# Side-chain swaps in a minibinder against desulfoferrodoxin

Target, desulfoferrodoxin from Bacillota: MDPKLFYQCNDCNAVLLELNGTLTQYCNHSQTLLAPNTVDATKEKHLPVLVFSDHQLQVKVGSIPHPMTTDHSILWIFVQTRNGGQYVQLTPEHPPEVFFTVESLDVIRVYAYCDVHGLWMVNNAELDYEEIVCSPEFPQGCIE

Starting binder, 90 residues: MELTEKEKKAVEEIAEKVKKKFPEDDIEYEIIEDPDNPDQALLIIFVNGQILAFLLPRKQIKKLSKSKFKRKKLVKFIVKSIREQKESLQ

The two are predicted to dock like this:
Amino acid sequence: MDPKLFYQCNDCNAVLLELNGTLTQYCNHSQTLLAPNTVDATKEKHLPVLVFSDHQLQVKVGSIPHPMTTDHSILWIFVQTRNGGQYVQLTPEHPPEVFFTVESLDVIRVYAYCDVHGLWMVNNAELDYEEIVCSPEFPQGCIE
Amino acid sequence: MELTEKEKKAVEEIAEKVKKKFPEDDIEYEIIEDPDNPDQALLIIFVNGQILAFLLPRKQIKKLSKSKFKRKKLVKFIVKSIREQKESLQ
């Protein structure tokens, strides 16, 4: 999985998602790779916190709630999955959290974007999956 | 709920093994516990000042404290993540 996912336009501050190809072919403005976790800011307010339950992921930003004001807020959260992703835009009247319908084994990492302090990301180390074995009780494990 | 001494030691062992895989890099680590979510912690790895964050649920931390196998797997995951970060930065 390529961590070079988001770029930021140097002129207008737009954040761009590179799905395929080269951004220079699609934009006349210079862009900079938007590397996560590079800004010197309070990590407890910016690193996403993941709480998994049955078919649901609650993302909170962060362990100490980030401000949600017009001048300083989390603008969006992106959940990267094995075969895609889910994006949710936030507004100042919304708490810095989102609920997603997703399986915990599908979630690779989660990003949050602060309009002042940039991109932040956490890896899902819970990918320590349950062992799947071929048995009458777990027929899904009968896959080569 | 607070991490036990055995659990803290397991996470420290993982971090030290990761550090040994990158002897030319300045690697530090920190464990951040969330008061509102006592069932999990964040393992923060600093690689030359750049942050990687790994969410560790209490259930997984407990398994790591009891299983060298699972500790080895997490080390491999962290090492892979560090290598991917290095590629993305240059």
């Amino acid at each position: 999985m390529d961590p070079k996912l988001f770029y930021q336009c140097n002129d207008c501050n737009a954040v761009l998602l590179e799905l395929n190809g080269t951004l220079t072919q699609y934009c006349n403005h210079s862009q900079t790779l938007l590397a996560p976790n590079t800004v010197d800011a309070t990590k407890e307010k910016h690193l996403p916190v993941l709480v998994f339950s049955d078919h649901q992921l609650q993302v909170k930003v962060g362990s100490i709630p980030h401000p949600m004001t017009t001048d300083h807020s989390i603008l969006w959260i992106f959940v990267q999955t094995r075969n895609g992703g889910q994006y949710v835009q936030l507004t100042p009247e919304h708490p810095p959290e989102v609920f997603f319908t997703v399986e915990s084994l599908d979630v690779i990492r989660v990003y949050a974007y602060c309009d002042v302090h940039g991109l932040w990301m956490v890896n899902n180390a819970e990918l320590d999956y349950e062992e799947i074995v071929c048995s009458p009780e777990f027929p899904q494990g009968c896959i080569e | 709920m607070e991490l036990t001494e055995k659990e803290k030691k397991a996470v420290e062992e993982i971090a030290e093994k990761v550090k040994k895989k990158f002897p030319e890099d300045d690697i530090e680590y920190e464990i951040i516990e969330d008061p509102d979510n006592p069932d999990q912690a964040l393992l923060i790895i600093f690689v030359n000042g750049q942050i990687l964050a790994f969410l560790l649920p209490r259930k997984q931390i407990k398994k790591l404290s009891k299983s060298k196998f699972k500790r080895k797997k997490l080390v491999k995951f962290i090492v892979k993540s560090i290598r991917e970060q290095k590629e993305s930065l240059q």

The site centered on the target strand containing Val122 and Asn123. In the starting model, the binder's third strand ran alongside it, with Ala53 and Leu55 forming backbone hydrogen bonds to target Asn123 and Ala125. Binder Glu30 made a salt bridge with target Lys43, and the binder's third helix reached target Pro3.

All structures and effects on binding were computed, and none was tested by experiment. Each variant was compared with the baseline, the best design up to that point. Swapped residues always belong to the binder.

## Asp for Glu30, Glu for Asp34, Gln for Phe54, Pro for Leu56

Aspartate in place of Glu30, glutamate in place of Asp34, glutamine in place of Phe54 and proline in place of Leu56 were together disfavored by the calculation. No reliable complex emerged. Proline may have distorted the pairing strand, and the shorter aspartate may have missed target Lys43.

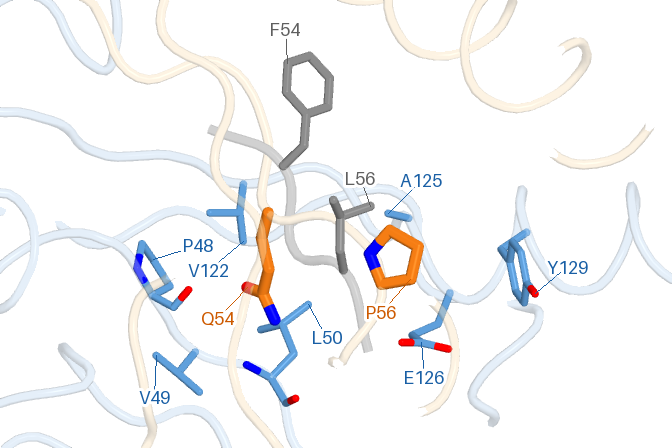
Glutamine in place of Phe54 and proline in place of Leu56 near target Val122 and Ala125, with old side chains gray, new ones orange and target residues blue. Each close-up shows one of several predicted models, with close polar atoms joined by dashes; the text counts only contacts that most of the models share.

## Trp for Gln40, Asp for Ala53

The calculation disfavored tryptophan in place of Gln40 with aspartate in place of Ala53. The binder's placement became uncertain. Ala53 had rested against target Leu47 and Val122, nonpolar surroundings that probably suited a charge poorly, though the bulky tryptophan could also have interfered.

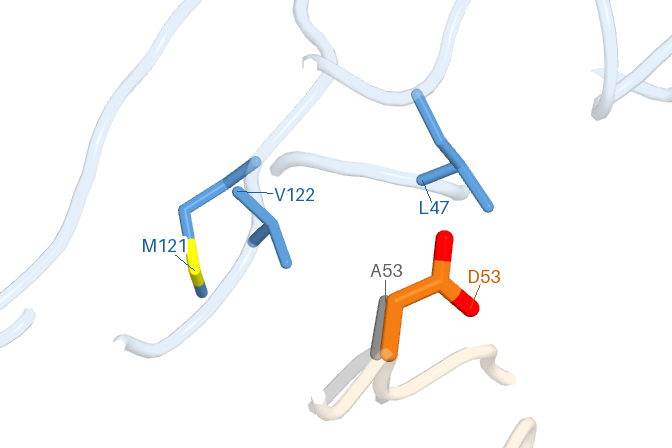
Aspartate in place of Ala53, overlaid on the baseline pose beside target Leu47 and Val122.

## Lys for Phe69

Lysine in place of Phe69 made little difference to the calculation, and the baseline stayed. Neither side chain at this third-helix position touched the target consistently.

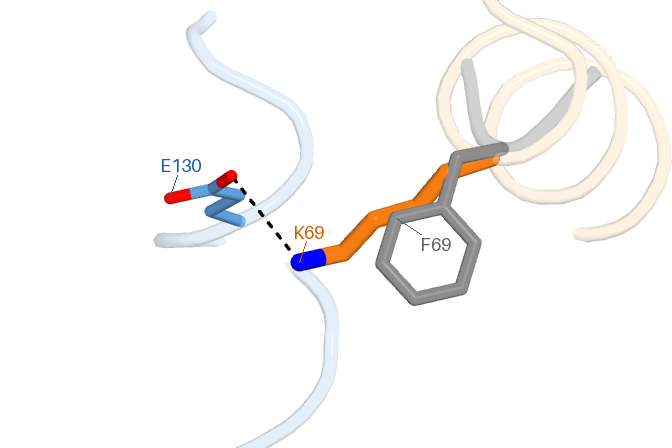
Lysine in place of Phe69, shown with target Glu130.

## Ala for Glu30, Asn for Ile51

Alanine in place of Glu30, paired with asparagine in place of Ile51, was disfavored. No dependable pose remained. Both original residues had engaged target Lys43, one by charge and one by packing, so the swaps probably undermined the same patch.

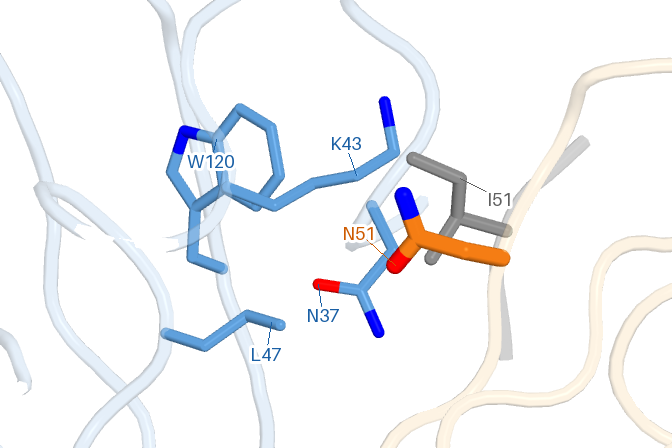
Asparagine in place of Ile51 near target Asn37, Lys43 and Leu47.

## Leu for Ser88

Leucine in place of Ser88 was favored by the calculation and became part of the baseline. Near the end of the third helix, serine had only grazed target Lys4 and Leu33. Leucine packed against both, presumably burying more nonpolar surface, including the hydrocarbon stem of the lysine.

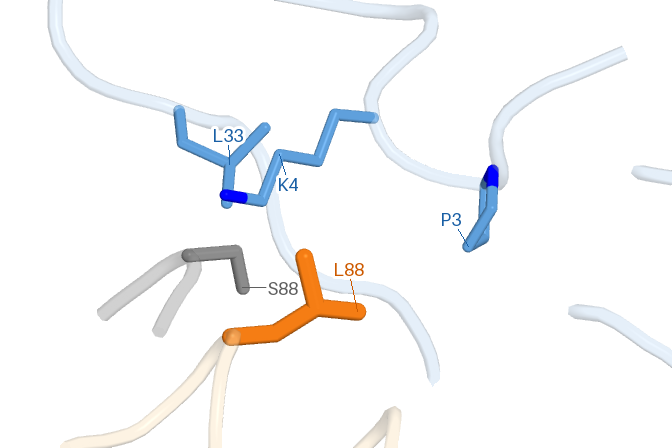
Leucine in place of Ser88 beside target Pro3, Lys4 and Leu33.

## Tyr for Phe46

The calculation was indifferent to tyrosine in place of Phe46, which was not kept. In the second strand, packing against target Lys43 gave way to a hydrogen bond with it, apparently an even trade. Binder Gln60 also gained a bond to the backbone of target Ala125.

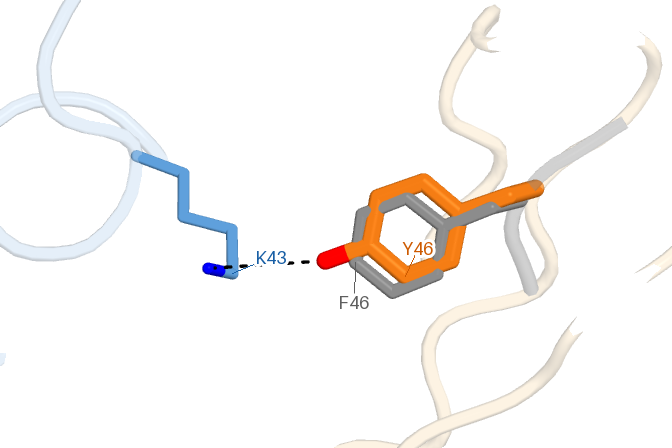
Tyrosine in place of Phe46 next to target Lys43.

## Ile for Lys21, Ser for Asn37, His for Gln50, Thr for Ile51

Isoleucine in place of Lys21, serine in place of Asn37, histidine in place of Gln50 and threonine in place of Ile51 were strongly disfavored as a set. The complex could not be modeled confidently. Ile51 had nestled against target Asn37, Lys43 and Leu47, making the smaller, more polar threonine a plausible cause, although binder Asn37 had also touched target Val51.

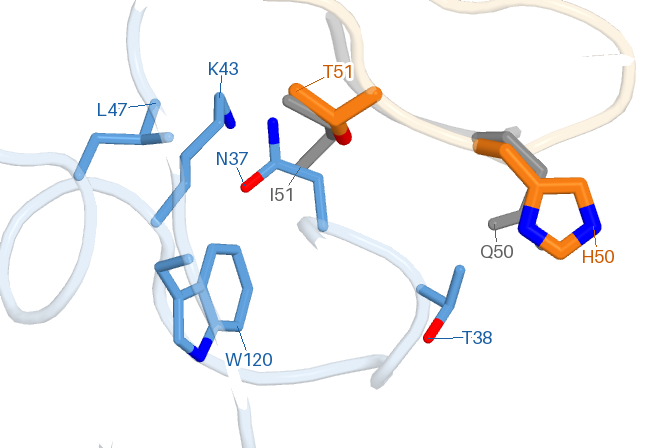
Threonine in place of Ile51 and histidine in place of Gln50 near target Asn37, Thr38 and Lys43.

## Phe for Gln40, Gly for Ile51, Ile for Leu74, Ser for Leu88

A variant with phenylalanine in place of Gln40, glycine in place of Ile51, isoleucine in place of Leu74 and serine in place of Leu88 was heavily disfavored. It had no settled pose. The swaps removed nonpolar bulk at positions 51 and 88, along with the glutamine that had bonded to the backbone of target Leu50; any of these could have contributed.

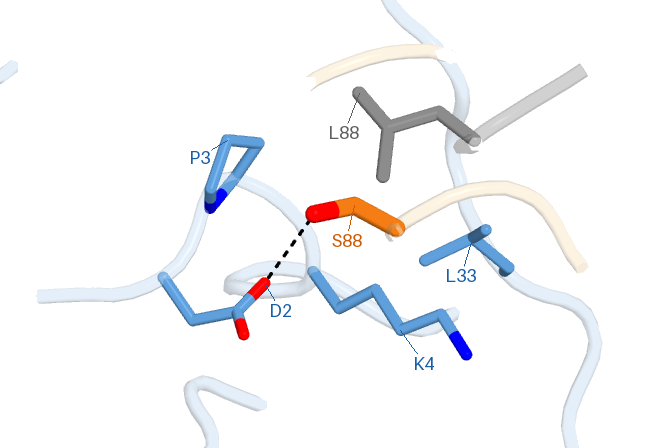
Serine in place of Leu88 near target Pro3, Lys4 and Leu33.

## Leu for Phe54

Leucine in place of Phe54 was neither favored nor disfavored, so phenylalanine stayed. The smaller side chain kept contact with target Ala125 but lost Asn123, while binder Lys63 gained a salt bridge to target Asp128. An aromatic ring seemed dispensable at this third-strand position.

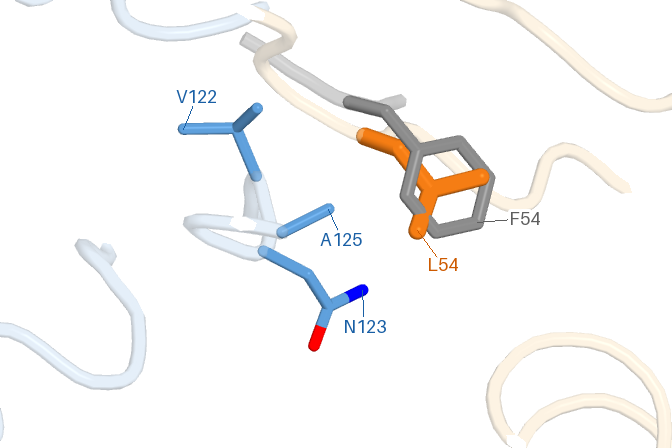
Leucine in place of Phe54 beside target Asn123 and Ala125.

## Tyr for Asp34, Arg for Gln50, Glu for Leu64, Met for Leu74

Tyrosine in place of Asp34, arginine in place of Gln50, glutamate in place of Leu64 and methionine in place of Leu74 were strongly favored, and all entered the baseline.

Loop position 34 traded a salt bridge with target Lys60 for packing on target Val49 and Ser63. In the second helix, Glu64 hydrogen-bonded to target Tyr129, where leucine had made no lasting contact. Flexible Met74 settled against target Ala125 and Leu127, whereas Arg50 found no steady partner. Binder Gln60 also bonded to the target backbone at Ala125 and Leu127. Broader coverage probably helped, but no swap could be credited alone.

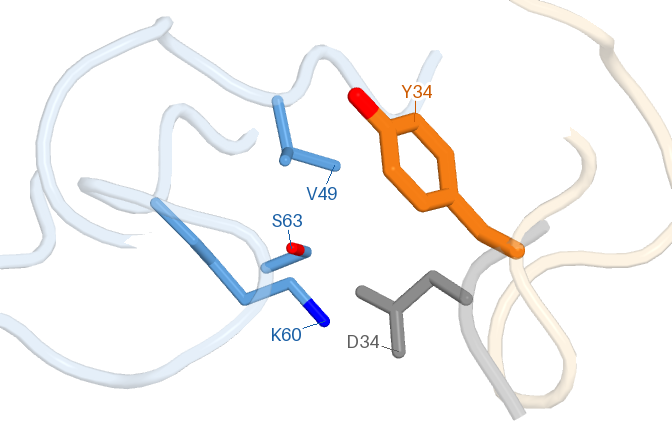
Tyrosine in place of Asp34 with target Val49, Lys60 and Ser63.

## Asn for Glu84

The calculation strongly disfavored asparagine in place of Glu84. Glutamate had lain against target Pro3, and the shorter, neutral residue left no trustworthy pose. That modest contact did not explain so large an effect.

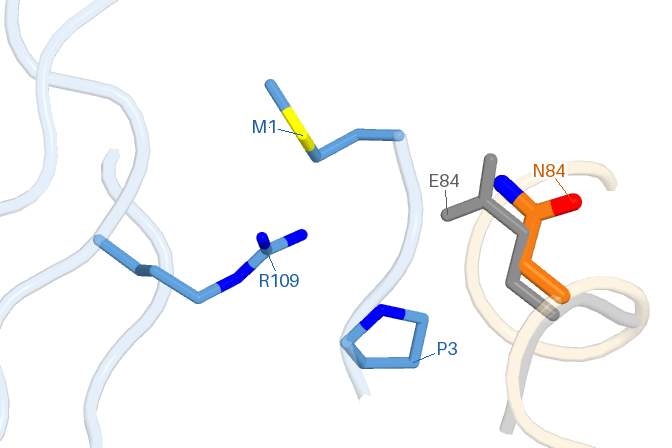
Asparagine in place of Glu84, overlaid on the baseline pose near target Met1, Pro3 and Arg109.

## Ser for Leu88

Serine in place of Leu88, this time alone, was disfavored. It still touched target Lys4 but lost Leu33, and packing by binder Glu64 and Phe69 also lapsed. The reversal supported the value of a larger nonpolar side chain here.

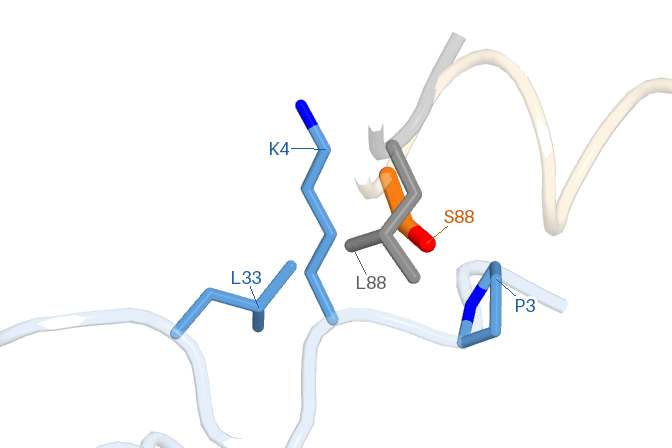
Serine in place of Leu88 beside target Lys4 and Leu33.

## Leu for Gln40, Val for Lys70, Met for Lys73, Met for Phe77

Taken together, leucine in place of Gln40, valine in place of Lys70, methionine in place of Lys73 and methionine in place of Phe77 were disfavored. Hydrogen bonds disappeared from position 40 to target Leu50, and from positions 64 and 70 to target Tyr129. Met73 shifted from Tyr129 to target Leu127 and Ile132, while Met77 kept its predecessor's partners. New packing and a salt bridge from binder Glu84 to target Arg109 apparently did not compensate.

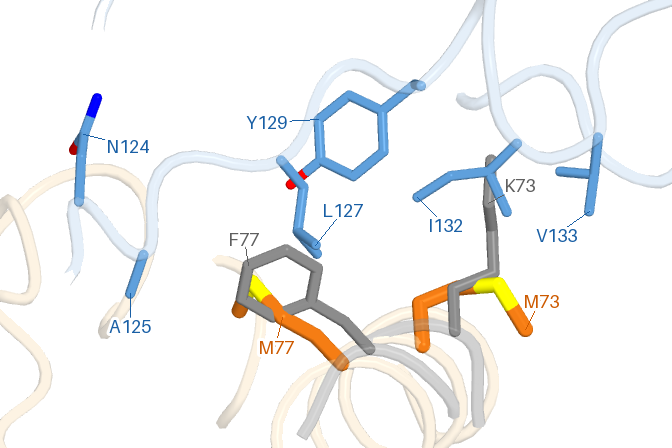
Methionines in place of Phe77 and Lys73 near target Ala125, Leu127, Tyr129 and Ile132.

## Gln for Glu84

Glutamine in place of Glu84 was strongly disfavored by the calculation. It left target Pro3 and only brushed Met1, while binder Phe54 and Leu56 lost their packing on target Ala125. Since glutamine preserves glutamate's length, this and the asparagine result suggested that charge mattered. Attraction to target Arg109 was one possibility, although the baseline showed no such salt bridge.

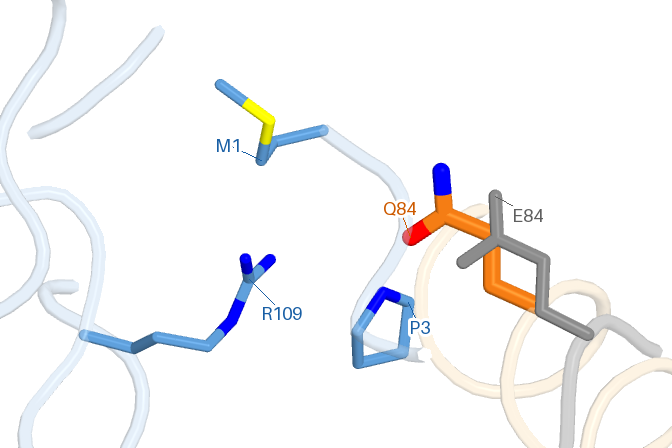
Glutamine in place of Glu84 near target Met1, Pro3 and Arg109.

## Glu for Lys63, Trp for Phe77

Glutamate in place of Lys63 with tryptophan in place of Phe77 was sharply disfavored. No convincing complex formed. Tryptophan may have been too large for the spot against target Ala125 and Leu127. Lys63 had lacked a steady partner, but reversing its charge near an acidic stretch of the target could also have hurt.

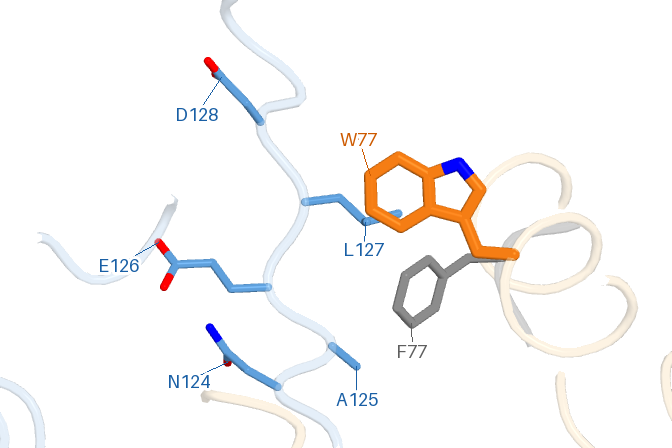
Tryptophan in place of Phe77, overlaid on the baseline pose near target Ala125 and Leu127.

## Leu for Asn37, Gly for Ala53, Glu for Lys70, His for Leu88

The calculation heavily disfavored leucine in place of Asn37, glycine in place of Ala53, glutamate in place of Lys70 and histidine in place of Leu88. The pose was unresolved. Glycine removed the methyl group facing target Leu47 and Val122 and may have loosened the strand. Packing on target Tyr129 and Leu33 may also have suffered from the swaps at 70 and 88.

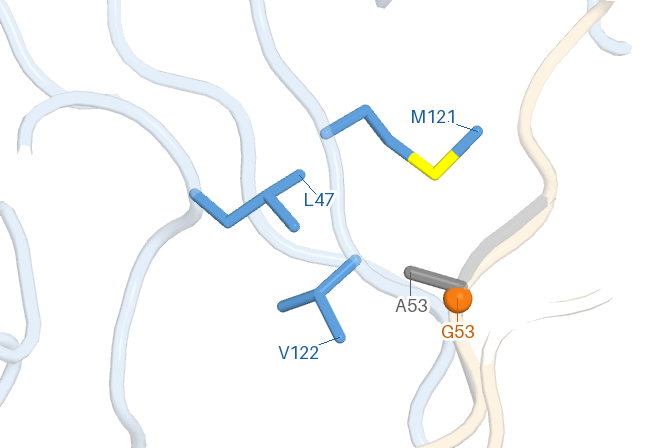
Glycine in place of Ala53, overlaid on the baseline pose beside target Leu47 and Val122.

## His for Gln40, Lys for Phe69

Histidine in place of Gln40 with lysine in place of Phe69 was favored, giving a new baseline. His40 exchanged a hydrogen bond to target Leu50 for packing on target Phe52, which binder Leu55 now also reached. Lys69 lay against target Glu144, a suitable neighbor for a positive charge, instead of Ile132 and Gln140. Binder Asp36 gained a salt bridge to target Lys60. The lysine had been neutral on an earlier baseline, so its share of the gain was unclear.

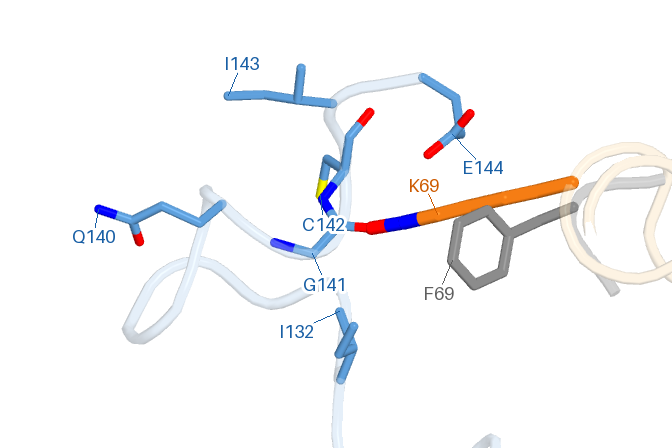
Lysine in place of Phe69 near target Ile132, Gln140 and Glu144.

## Gln for Ala53, Pro for Leu55, Glu for Lys69, Leu for Glu84

Glutamine in place of Ala53, proline in place of Leu55, glutamate in place of Lys69 and leucine in place of Glu84 were strongly disfavored. The binder could not be placed reliably. Proline lacks the backbone NH used in strand pairing, which probably disrupted Leu55's bonding to target Asn123 and Ala125. Crowding at 53, repulsion from target Glu144 and the lost charge at 84 were other candidates.

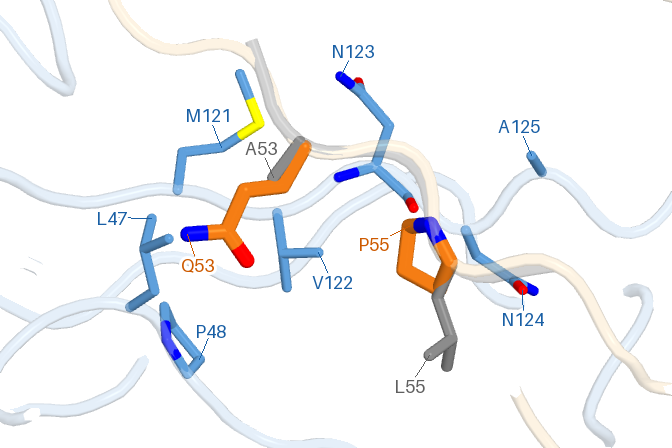
Proline in place of Leu55 and glutamine in place of Ala53, overlaid on the baseline pose along target Val122 to Ala125.

## Asp for Asn37, Ser for Phe77

Aspartate in place of Asn37 with serine in place of Phe77 was disfavored by the calculation. Asp37 still touched target Val51 but lost the hydrogen bond to the backbone of Leu50, perhaps because its side chain cannot donate one. Little Ser77 reached target Leu127 but no longer Ala125.

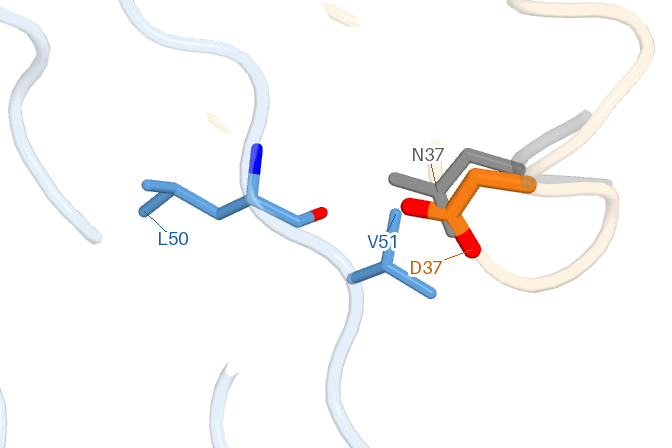
Aspartate in place of Asn37 beside target Leu50 and Val51.

## The best design and what the target wants

The best design carried Tyr34, His40, Arg50, Glu64, Lys69, Met74 and Leu88. It was strongly favored over the start, with a confidently predicted interface.

Its sequence: MELTEKEKKAVEEIAEKVKKKFPEDDIEYEIIEYPDNPDHALLIIFVNGRILAFLLPRKQIKKESKSKKKRKKMVKFIVKSIREQKELLQ

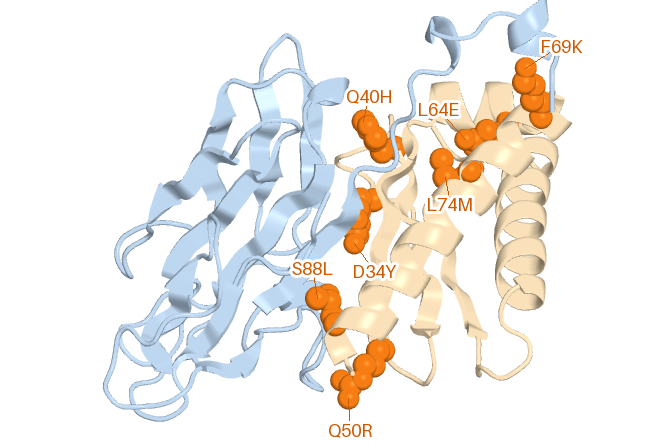
The final complex, with the target pale blue, the binder pale orange and side chains that differ from the start as orange spheres.

The predictions favored a binder strand paired with target Asn123 and Ala125, carrying nonpolar Ile51, small Ala53, Leu55, and phenylalanine or leucine at 54. Around it, the preferred design set Met74 and Phe77 against target Ala125 and Leu127, with Tyr34 on target Val49 and His40 on target Phe52. Polar residues completed the interface: binder Glu30 met target Lys43, Gln60 bonded to the target backbone, and Glu64 and Lys70 bonded to target Tyr129.

Single swaps gave the clearest evidence, favoring leucine at 88 against target Lys4 and Leu33, and glutamate at 84 beside target Pro3. The calculation argued for avoiding serine at 88 and neutral amides at 84. Less certainly, because these came in combinations, it argued against proline in the pairing strand, polar residues or glycine at 51 and 53, and much larger or smaller side chains at 77.